# Reading a minibinder's interface with a GNAT family protein

The target was a GNAT family protein from Actinomycetes, possibly a single domain of it.

Target sequence: MFAIALTDDAELRPLQPWHADEFLANLDRCREHIAPWVGASFVATDAESARRVLQAYADRWARDDGGIWGIWQGGTLVGGVLLVSLSTARGVCEAGCWLEADAQGQGLVTRAARIVVDWAVRERGIHRVEWVTRAGNERSIAVARRLGMRRDGVLRGAAPVPEGRADMEVWSVLAPEWTA

Starting binder: MKEKLTDEEVEEKIQEQFKKIKEAETKEDLDEIKRDLHDLIDRAPDNLPPYVLHYVVAAYLAKISQ

Folding the sequences together gives this model.
Amino acid sequence: MFAIALTDDAELRPLQPWHADEFLANLDRCREHIAPWVGASFVATDAESARRVLQAYADRWARDDGGIWGIWQGGTLVGGVLLVSLSTARGVCEAGCWLEADAQGQGLVTRAARIVVDWAVRERGIHRVEWVTRAGNERSIAVARRLGMRRDGVLRGAAPVPEGRADMEVWSVLAPEWTA
Amino acid sequence: MKEKLTDEEVEEKIQEQFKKIKEAETKEDLDEIKRDLHDLIDRAPDNLPPYVLHYVVAAYLAKISQ
């Protein structure tokens, strides 16, 4: 698998089950920072569970229904991009990302997400790319805006949270709009 | 092959885990929550929106980072 340059010292590569140690180390550095960004599949608190998460995404890749890519800076895993879902039959996918705090401010996740979304639209024929995030997650919303997405709406009270229920914002970009 | 949960059962288990996470004090408590969350994820219905489980997992991850 080939790496795709993001900057002079950072690259995007598929994240595989054999990266479990690097994945765990990345998550251990930033669990509190990435919790708002990531979903249930990121219950990775030891090497075995880290490998299971990555194996689950490898299996989804083989079924053509998802994927996960690592952002590597200076040889260290600092974040990633994922296709939470992928359906070429329906022409729709959902993208997401995470990035540790020390790597923020360099446009890495936006650059990485642009590559993955561009591939989905141009190579896989995806018509609609979704980005679903909690209302008030300003950093996630900012990534969606930089990708040229528009807010489709708010799913009021859609997600259970410790304090009750949270609103989810749905952002999207359509293939005719995509200009990567 | 594990039996899948209904939507109602998922919601009930999420609320139970929020309470367990809030009340957890020991490594044993956290290990139990971890096992319960893995089971919940494995048994979640195929059509469950991904964000339904996000924040119970996020609460657990925040708890273990303290």
């Amino acid at each position: 698998m080939f790496a795709i340059a993001l900057t002079d010292d950072a690259e995007l590569r598929p994240l595989q089950p054999w990266h479990a140690d690097e994945f765990l180390a990345n998550l251990d550095r930033c669990r509190e920072h990435i919790a708002p960004w990531v979903g249930a599949s990121f219950v990775a608190t030891d090497a075995e569970s880290a490998r299971r998460v990555l194996q689950a995404y490898a299996d989804r890749w083989a079924r053509d229904d998802g994927g996960i890519w690592g952002i590597w800076q200076g040889g260290t895993l600092v974040g990633g991009v994922l296709l939470v879902s992928l359906s070429t039959a329906r022409g729709v996918c959902e993208a997401g990302c995470w990035l540790e705090a020390d790597a923020q401010g360099q446009g890495l996740v936006t650059r990485a997400a642009r590559i993955v979304v561009d591939w989905a639209v141009r190579e896989r024929g995806i018509h609609r790319v979704e980005w679903v995030t909690r209302a008030g997650n300003e950093r996630s919303i900012a990534v969606a805006r930089r990708l040229g997405m528009r807010r489709d709406g708010v799913l009021r009270g859609a997600a259970p949270v410790p304090e009750g229920r949270a609103d989810m914002e749905v952002w999207s970009v359509l293939a005719p709009e995509w200009t990567a | 092959m594990k039996e899948k949960l209904t939507d109602e059962e998922v919601e009930e288990k999420i609320q139970e885990q929020f309470k367990k996470i809030k009340e957890a004090e020991t490594k044993e408590d956290l290990d139990e929550i971890k096992r319960d969350l893995h089971d919940l994820i494995d048994r979640a219905p195929d059509n469950l929106p991904p964000y339904v489980l996000h924040y119970v997992v996020a609460a657990y991850l925040a708890k273990i980072s303290q």

The 66-residue binder met the target with three helices. Helix 1 lay against the target loop spanning P160 to R165, and helix 2 reached target A40, V43, T45 and D46. Helix 3 ran between these loops, touching strand residues at one end and target R31 at the other.

Every structure, gain, loss and tie described here was computed, not measured. Each design was compared with the baseline, the best design up to that point.

## 1. Y51E

Y51E was predicted to bind far worse. On binder helix 3, the tyrosine had nestled among target V132, L155, A158, A159 and M168, whereas the glutamate design had no reliable pose. A charged group probably suited this nonpolar patch poorly.

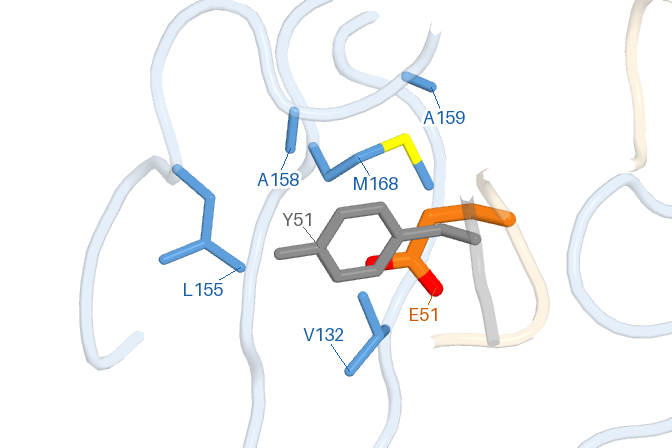
Y51E beside target V132, L155, A158, A159 and M168, with the old side chain gray, the new one orange and target residues blue. In every panel, a dashed line is a polar contact in that particular model; only those that persist from model to model count as bonds in the text.

## 2. H38W

With H38W, the modelled interaction got stronger, and the swap entered the baseline. The histidine on helix 2 had touched only target V43. Tryptophan kept that contact, hydrogen-bonded to the V43 backbone and reached target R52 and V53. Its larger ring system plausibly covered more surface while supplying a well-placed donor.

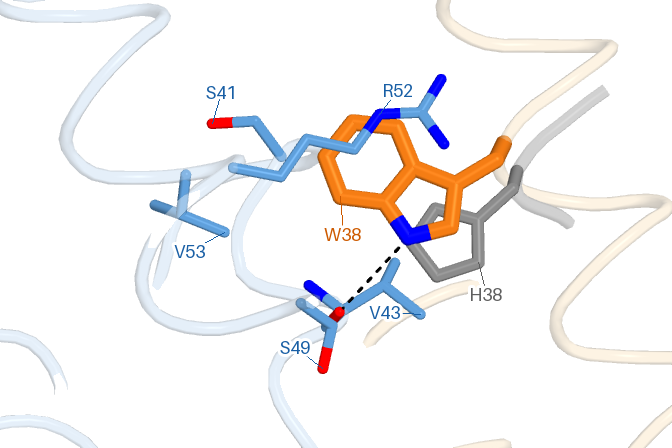
H38W with target S41, V43, S49, R52 and V53.

## 3. E11L

E11L was expected to hurt. The helix 1 glutamate had formed a salt bridge with target R165, while leucine merely grazed target P160, apparently a poor exchange for the charge pair.

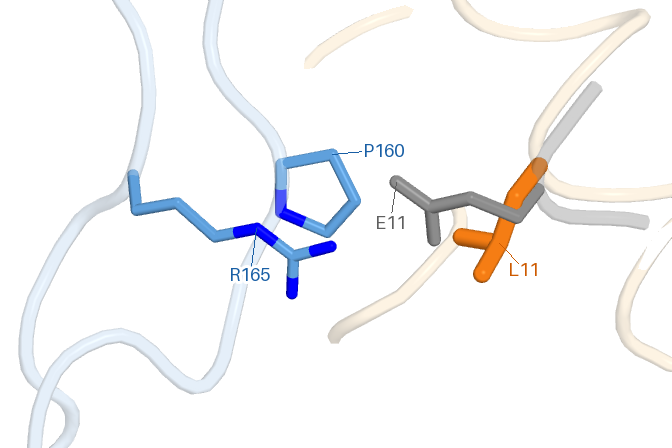
E11L with target P160 and R165.

## 4. L53F

The L53F design was predicted to bind worse. Leucine on helix 3 had rested on target A40, but phenylalanine only brushed target S41. Binder H54 moved from target A40 to V38, and binder S65 gained a hydrogen bond to target E32. The ring may have fitted awkwardly against this loop.

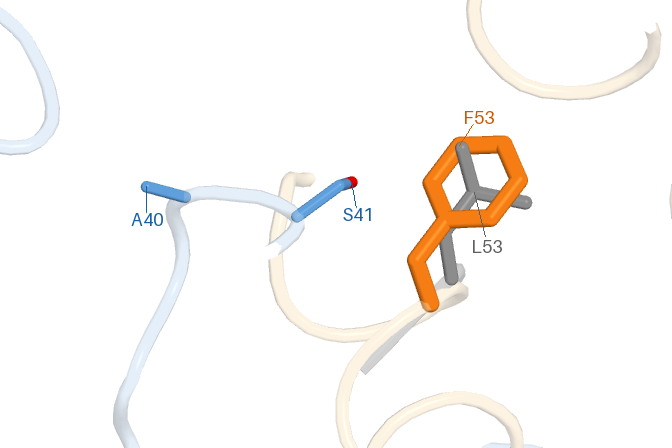
L53F with target A40 and S41.

## 5. I14H/D42N

Together, I14H/D42N made the modelled interaction much weaker. Binder I14 on helix 1 had leaned on target P160, and binder D42 on helix 2 had paired with target R52. No dependable pose emerged, and either the lost nonpolar side chain or the lost charge could have been responsible.

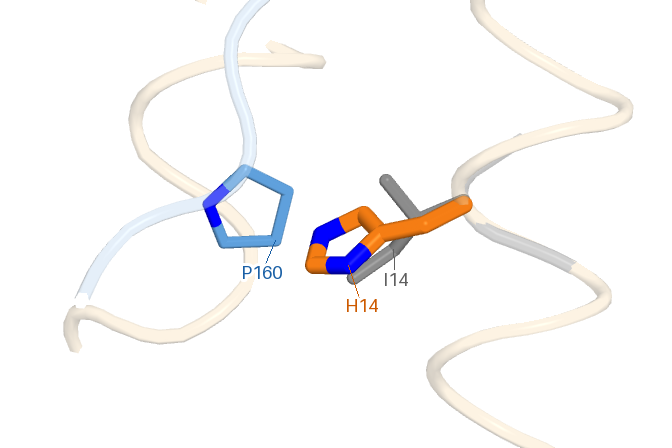
I14H with target P160, the variant laid onto the earlier design's pose.

## 6. S65Q

S65Q left predicted binding about the same and was not kept. At the end of helix 3, serine had touched target R31; glutamine touched target E32 instead, and binder H54 lost target A40. This peripheral position seemed to tolerate either polar residue.

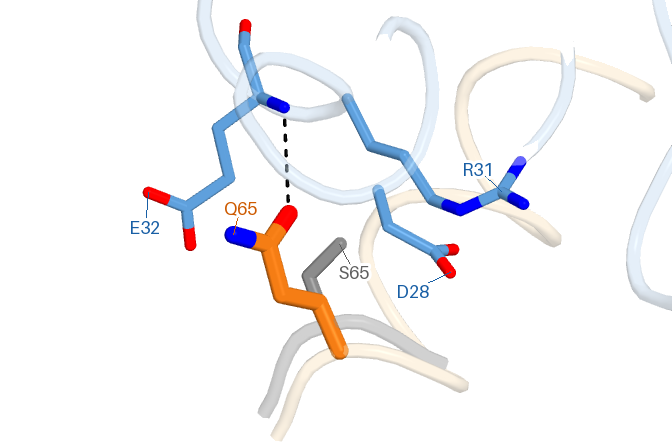
S65Q with target D28, R31 and E32.

## 7. A58I

The modelled interaction weakened with A58I. Alanine on helix 3 had sat against target A35, while isoleucine scarcely reached target I34. Binder H54, Y60 and I64 also lost packing against target A40, T45 and R31, respectively. The branched side chain may have propped the helix away from the surface.

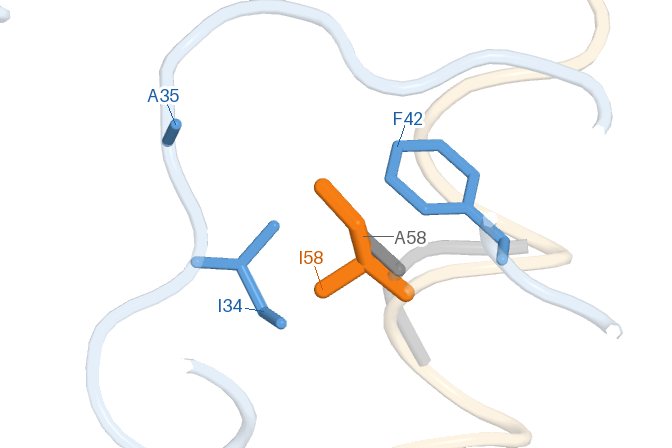
A58I with target I34, A35 and F42.

## 8. Y55L/L61K

Y55L/L61K, both on helix 3, was predicted to bind worse. Leucine 55 retained the tyrosine's contacts with target R134 and V161 but traded A159 for P36. Lysine 61 lay on target F42 and hydrogen-bonded to its backbone, where leucine had made only glancing contact. Elsewhere, binder Q15 and L37 gained contacts while Y51, H54 and A58 lost some. Neither swap could be blamed individually.

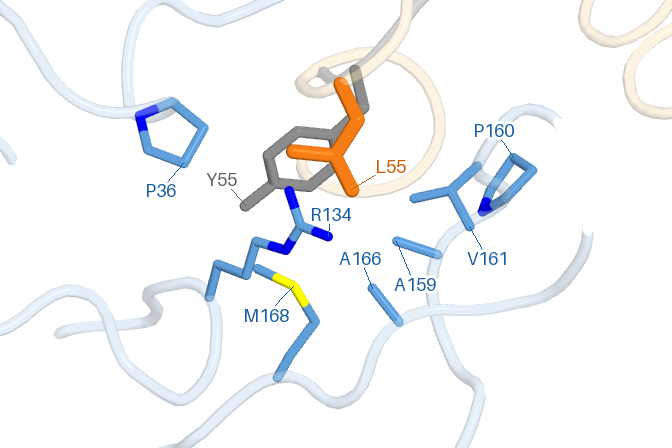
Y55L with target P36, R134, A159, P160, V161, A166 and M168.

## 9. I64V

I64V was expected to help, and it joined W38 in the baseline. Near the end of helix 3, isoleucine had touched target R31 and T45, while the smaller valine kept only T45. These contacts did not explain the gain.

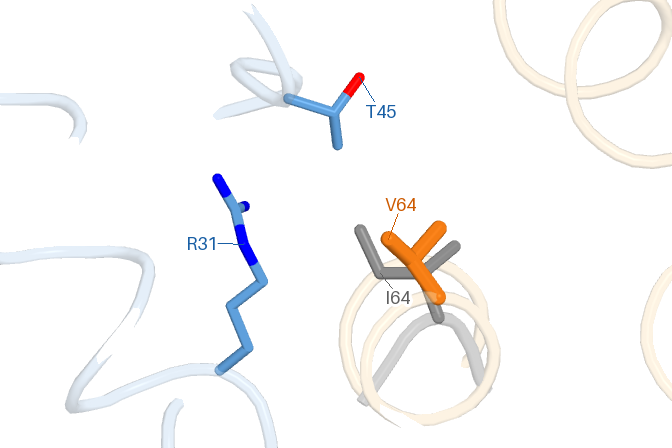
I64V with target R31 and T45.

## 10. Y60L

For Y60L, predicted binding was far worse. The helix 3 tyrosine had both lain against target T45 and hydrogen-bonded to it, but leucine held no lasting contact. The pose shifted, breaking the hydrogen bonds from binder K34 to target T45 and binder W38 to target V43, and separating binder Y55 from target M168. The tyrosine apparently helped position the whole binder.

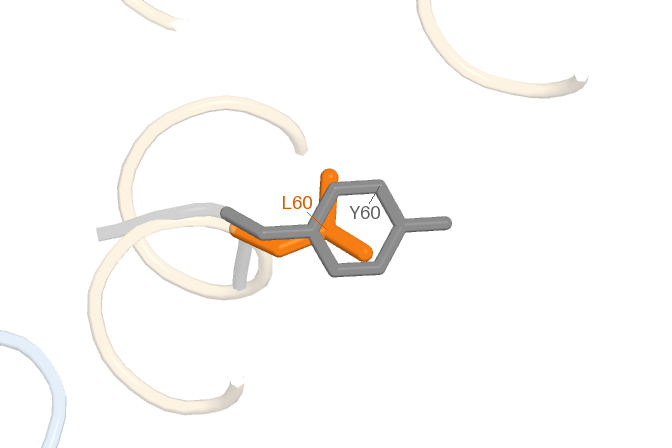
Y60L, with the old binder laid onto the new pose and no target residue close enough to draw.

## 11. Y60N

Y60N made the modelled interaction much weaker, leaving no trustworthy pose. Asparagine can form hydrogen bonds but is too short to mimic tyrosine. Taken with the leucine result, this suggested that target T45 was best met by a long aromatic side chain with a polar tip.

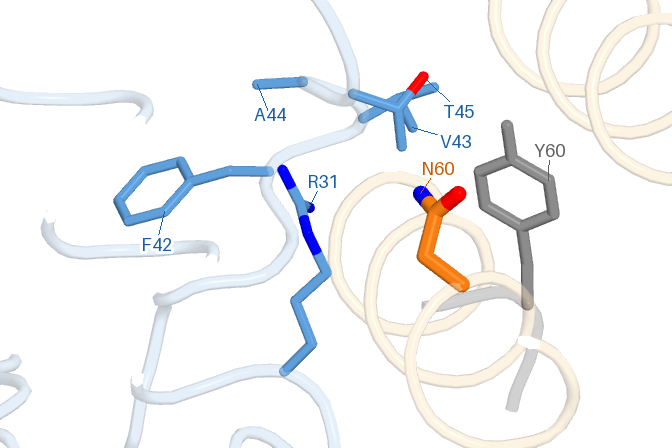
Y60N with target R31, F42, V43, A44 and T45, the variant laid onto the earlier design's pose.

## 12. W38K

W38K was expected to hurt badly. Lysine gave up the tryptophan's hydrogen bond and packing at target V43, only skimming target S49 and R52. Binder I41, L53 and Y55 gained contacts while V57, L61 and V64 lost some. A flexible cation probably could not replace a broad ring beside the target's arginine.

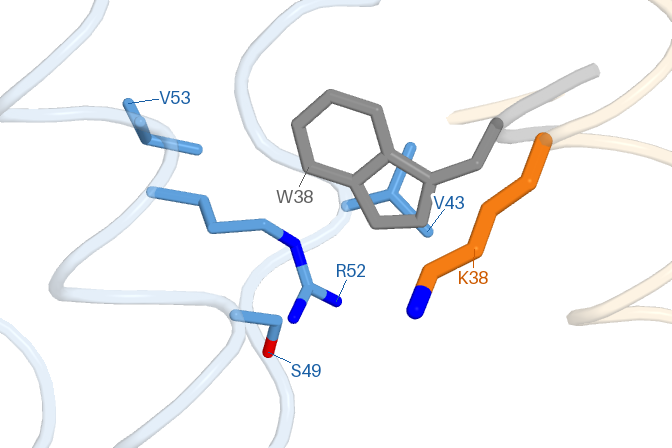
W38K with target V43, S49, R52 and V53.

## 13. E11L/K34H

The pair E11L/K34H was predicted to bind worse. Leucine 11 again forfeited the salt bridge to target R165. On helix 2, histidine 34 touched target V43 but lost lysine's salt bridge to D46 and hydrogen bonds to T45 and S49. Binder H54 and Y60 picked up contacts. Since E11L alone had already been unfavorable, the share due to K34H remained unclear.

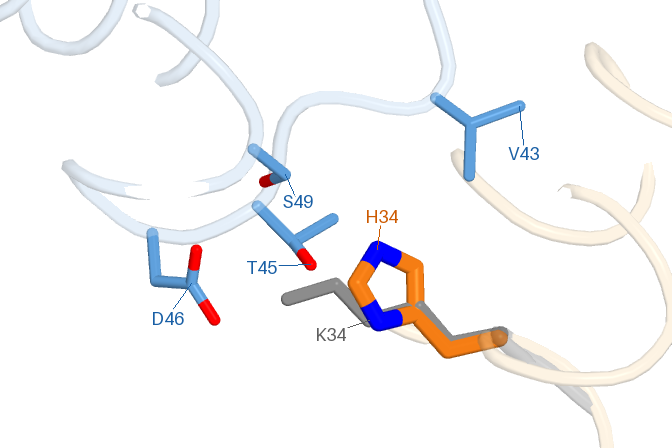
K34H with target V43, T45, D46 and S49.

## 14. W38R

With W38R, the modelled interaction got weaker. Arginine still lay against target R52, but brought like charges together and lost target V43 and V53. As with lysine, missing ring contacts and an added positive charge were the likely costs.

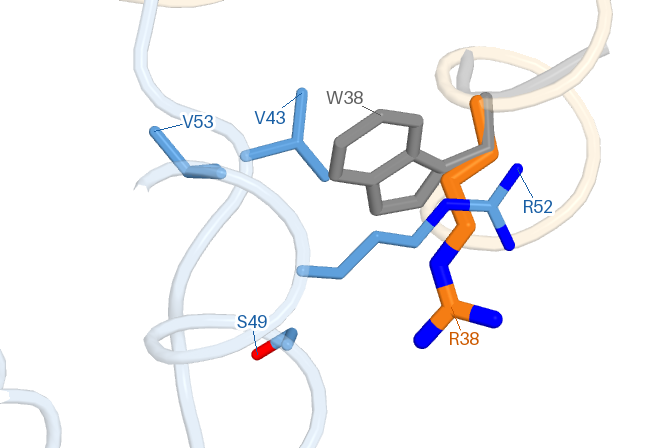
W38R with target V43, S49, R52 and V53.

## 15. H54E/L61Q

H54E/L61Q was predicted to bind better, and both helix 3 swaps were carried forward. Histidine 54 had only grazed target G39 and S41. Glutamate hydrogen-bonded to the G39 backbone, and its own backbone bonded to S41. Leucine 61 had rested on target R31 and I34; glutamine kept R31 and added hydrogen bonds to it and to the target F42 backbone. Binder V64 also reached target R31. Satisfying these polar groups plausibly helped, though neither swap was tested alone.

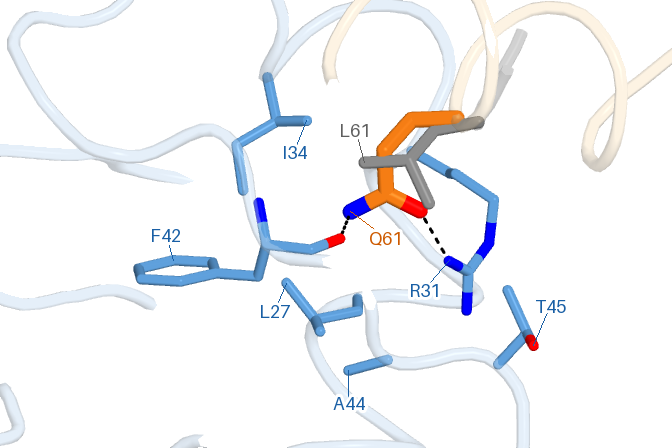
L61Q with target L27, R31, I34, F42, A44 and T45.

## 16. Y60N

On the updated baseline, Y60N was again predicted to bind far worse. The tyrosine's hold on target T45 gave way to an uncertain pose, so the nearby new hydrogen bonds evidently could not substitute for it.

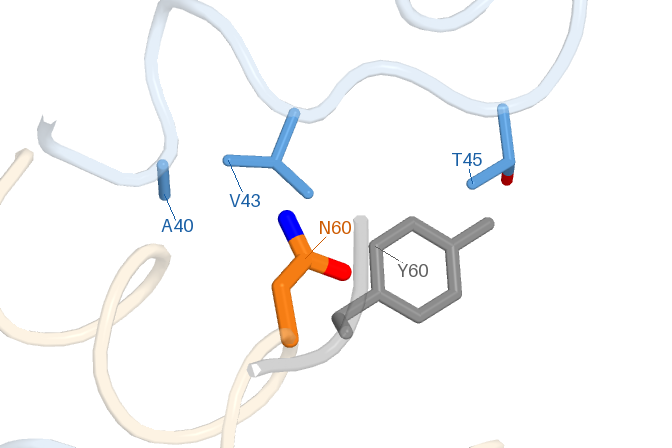
Y60N with target A40, V43 and T45, the variant laid onto the earlier design's pose.

## 17. K34P

K34P was expected to hurt. Lysine's salt bridge with target D46 disappeared, and proline made only faint contact with target V43 and T45. Proline lacks a backbone NH, so it may also have disturbed helix 2.

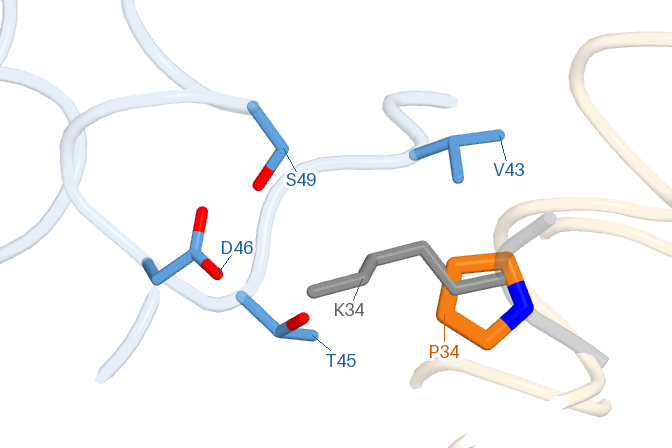
K34P with target V43, T45, D46 and S49.

## The best design

The best design combined H38W, H54E, L61Q and I64V. It was predicted to bind far better than the start, with a confidently modelled interface.

Final binder: MKEKLTDEEVEEKIQEQFKKIKEAETKEDLDEIKRDLWDLIDRAPDNLPPYVLEYVVAAYQAKVSQ

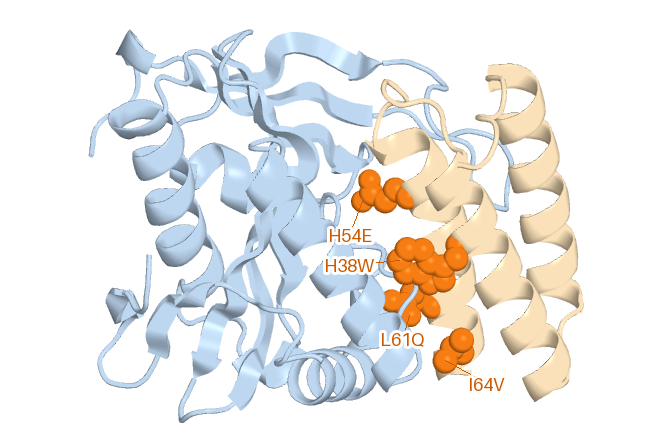
The final complex, with the target pale blue, the binder pale orange and side chains that differ from the start as orange spheres.

## What this target wants

The predictions favored aromatic side chains at three binder positions: Y51 in the nonpolar patch around target L155 and M168, W38 across target V43, R52 and V53, and Y60 against target T45. Binder I14, F18, V52 and Y55 covered the target loop around P160, though none was changed alone.

Around these, the models favored complementary charge at binder E11, facing target R165, and K34, facing target D46. Binder D42 also paired with target R52, but its contribution was not isolated. Hydrogen-bonding E54 and Q61 were favored as a pair, along the target's G39 to F42 loop and R31. Alanine was preferred at binder 58, leucine at 53 and valine at 64, while 65 accepted serine or glutamine.

The predictions argued against acidic charge at binder 51, positive charge at 38, shorter side chains at 60, extra bulk at 53 or 58, and proline at 34.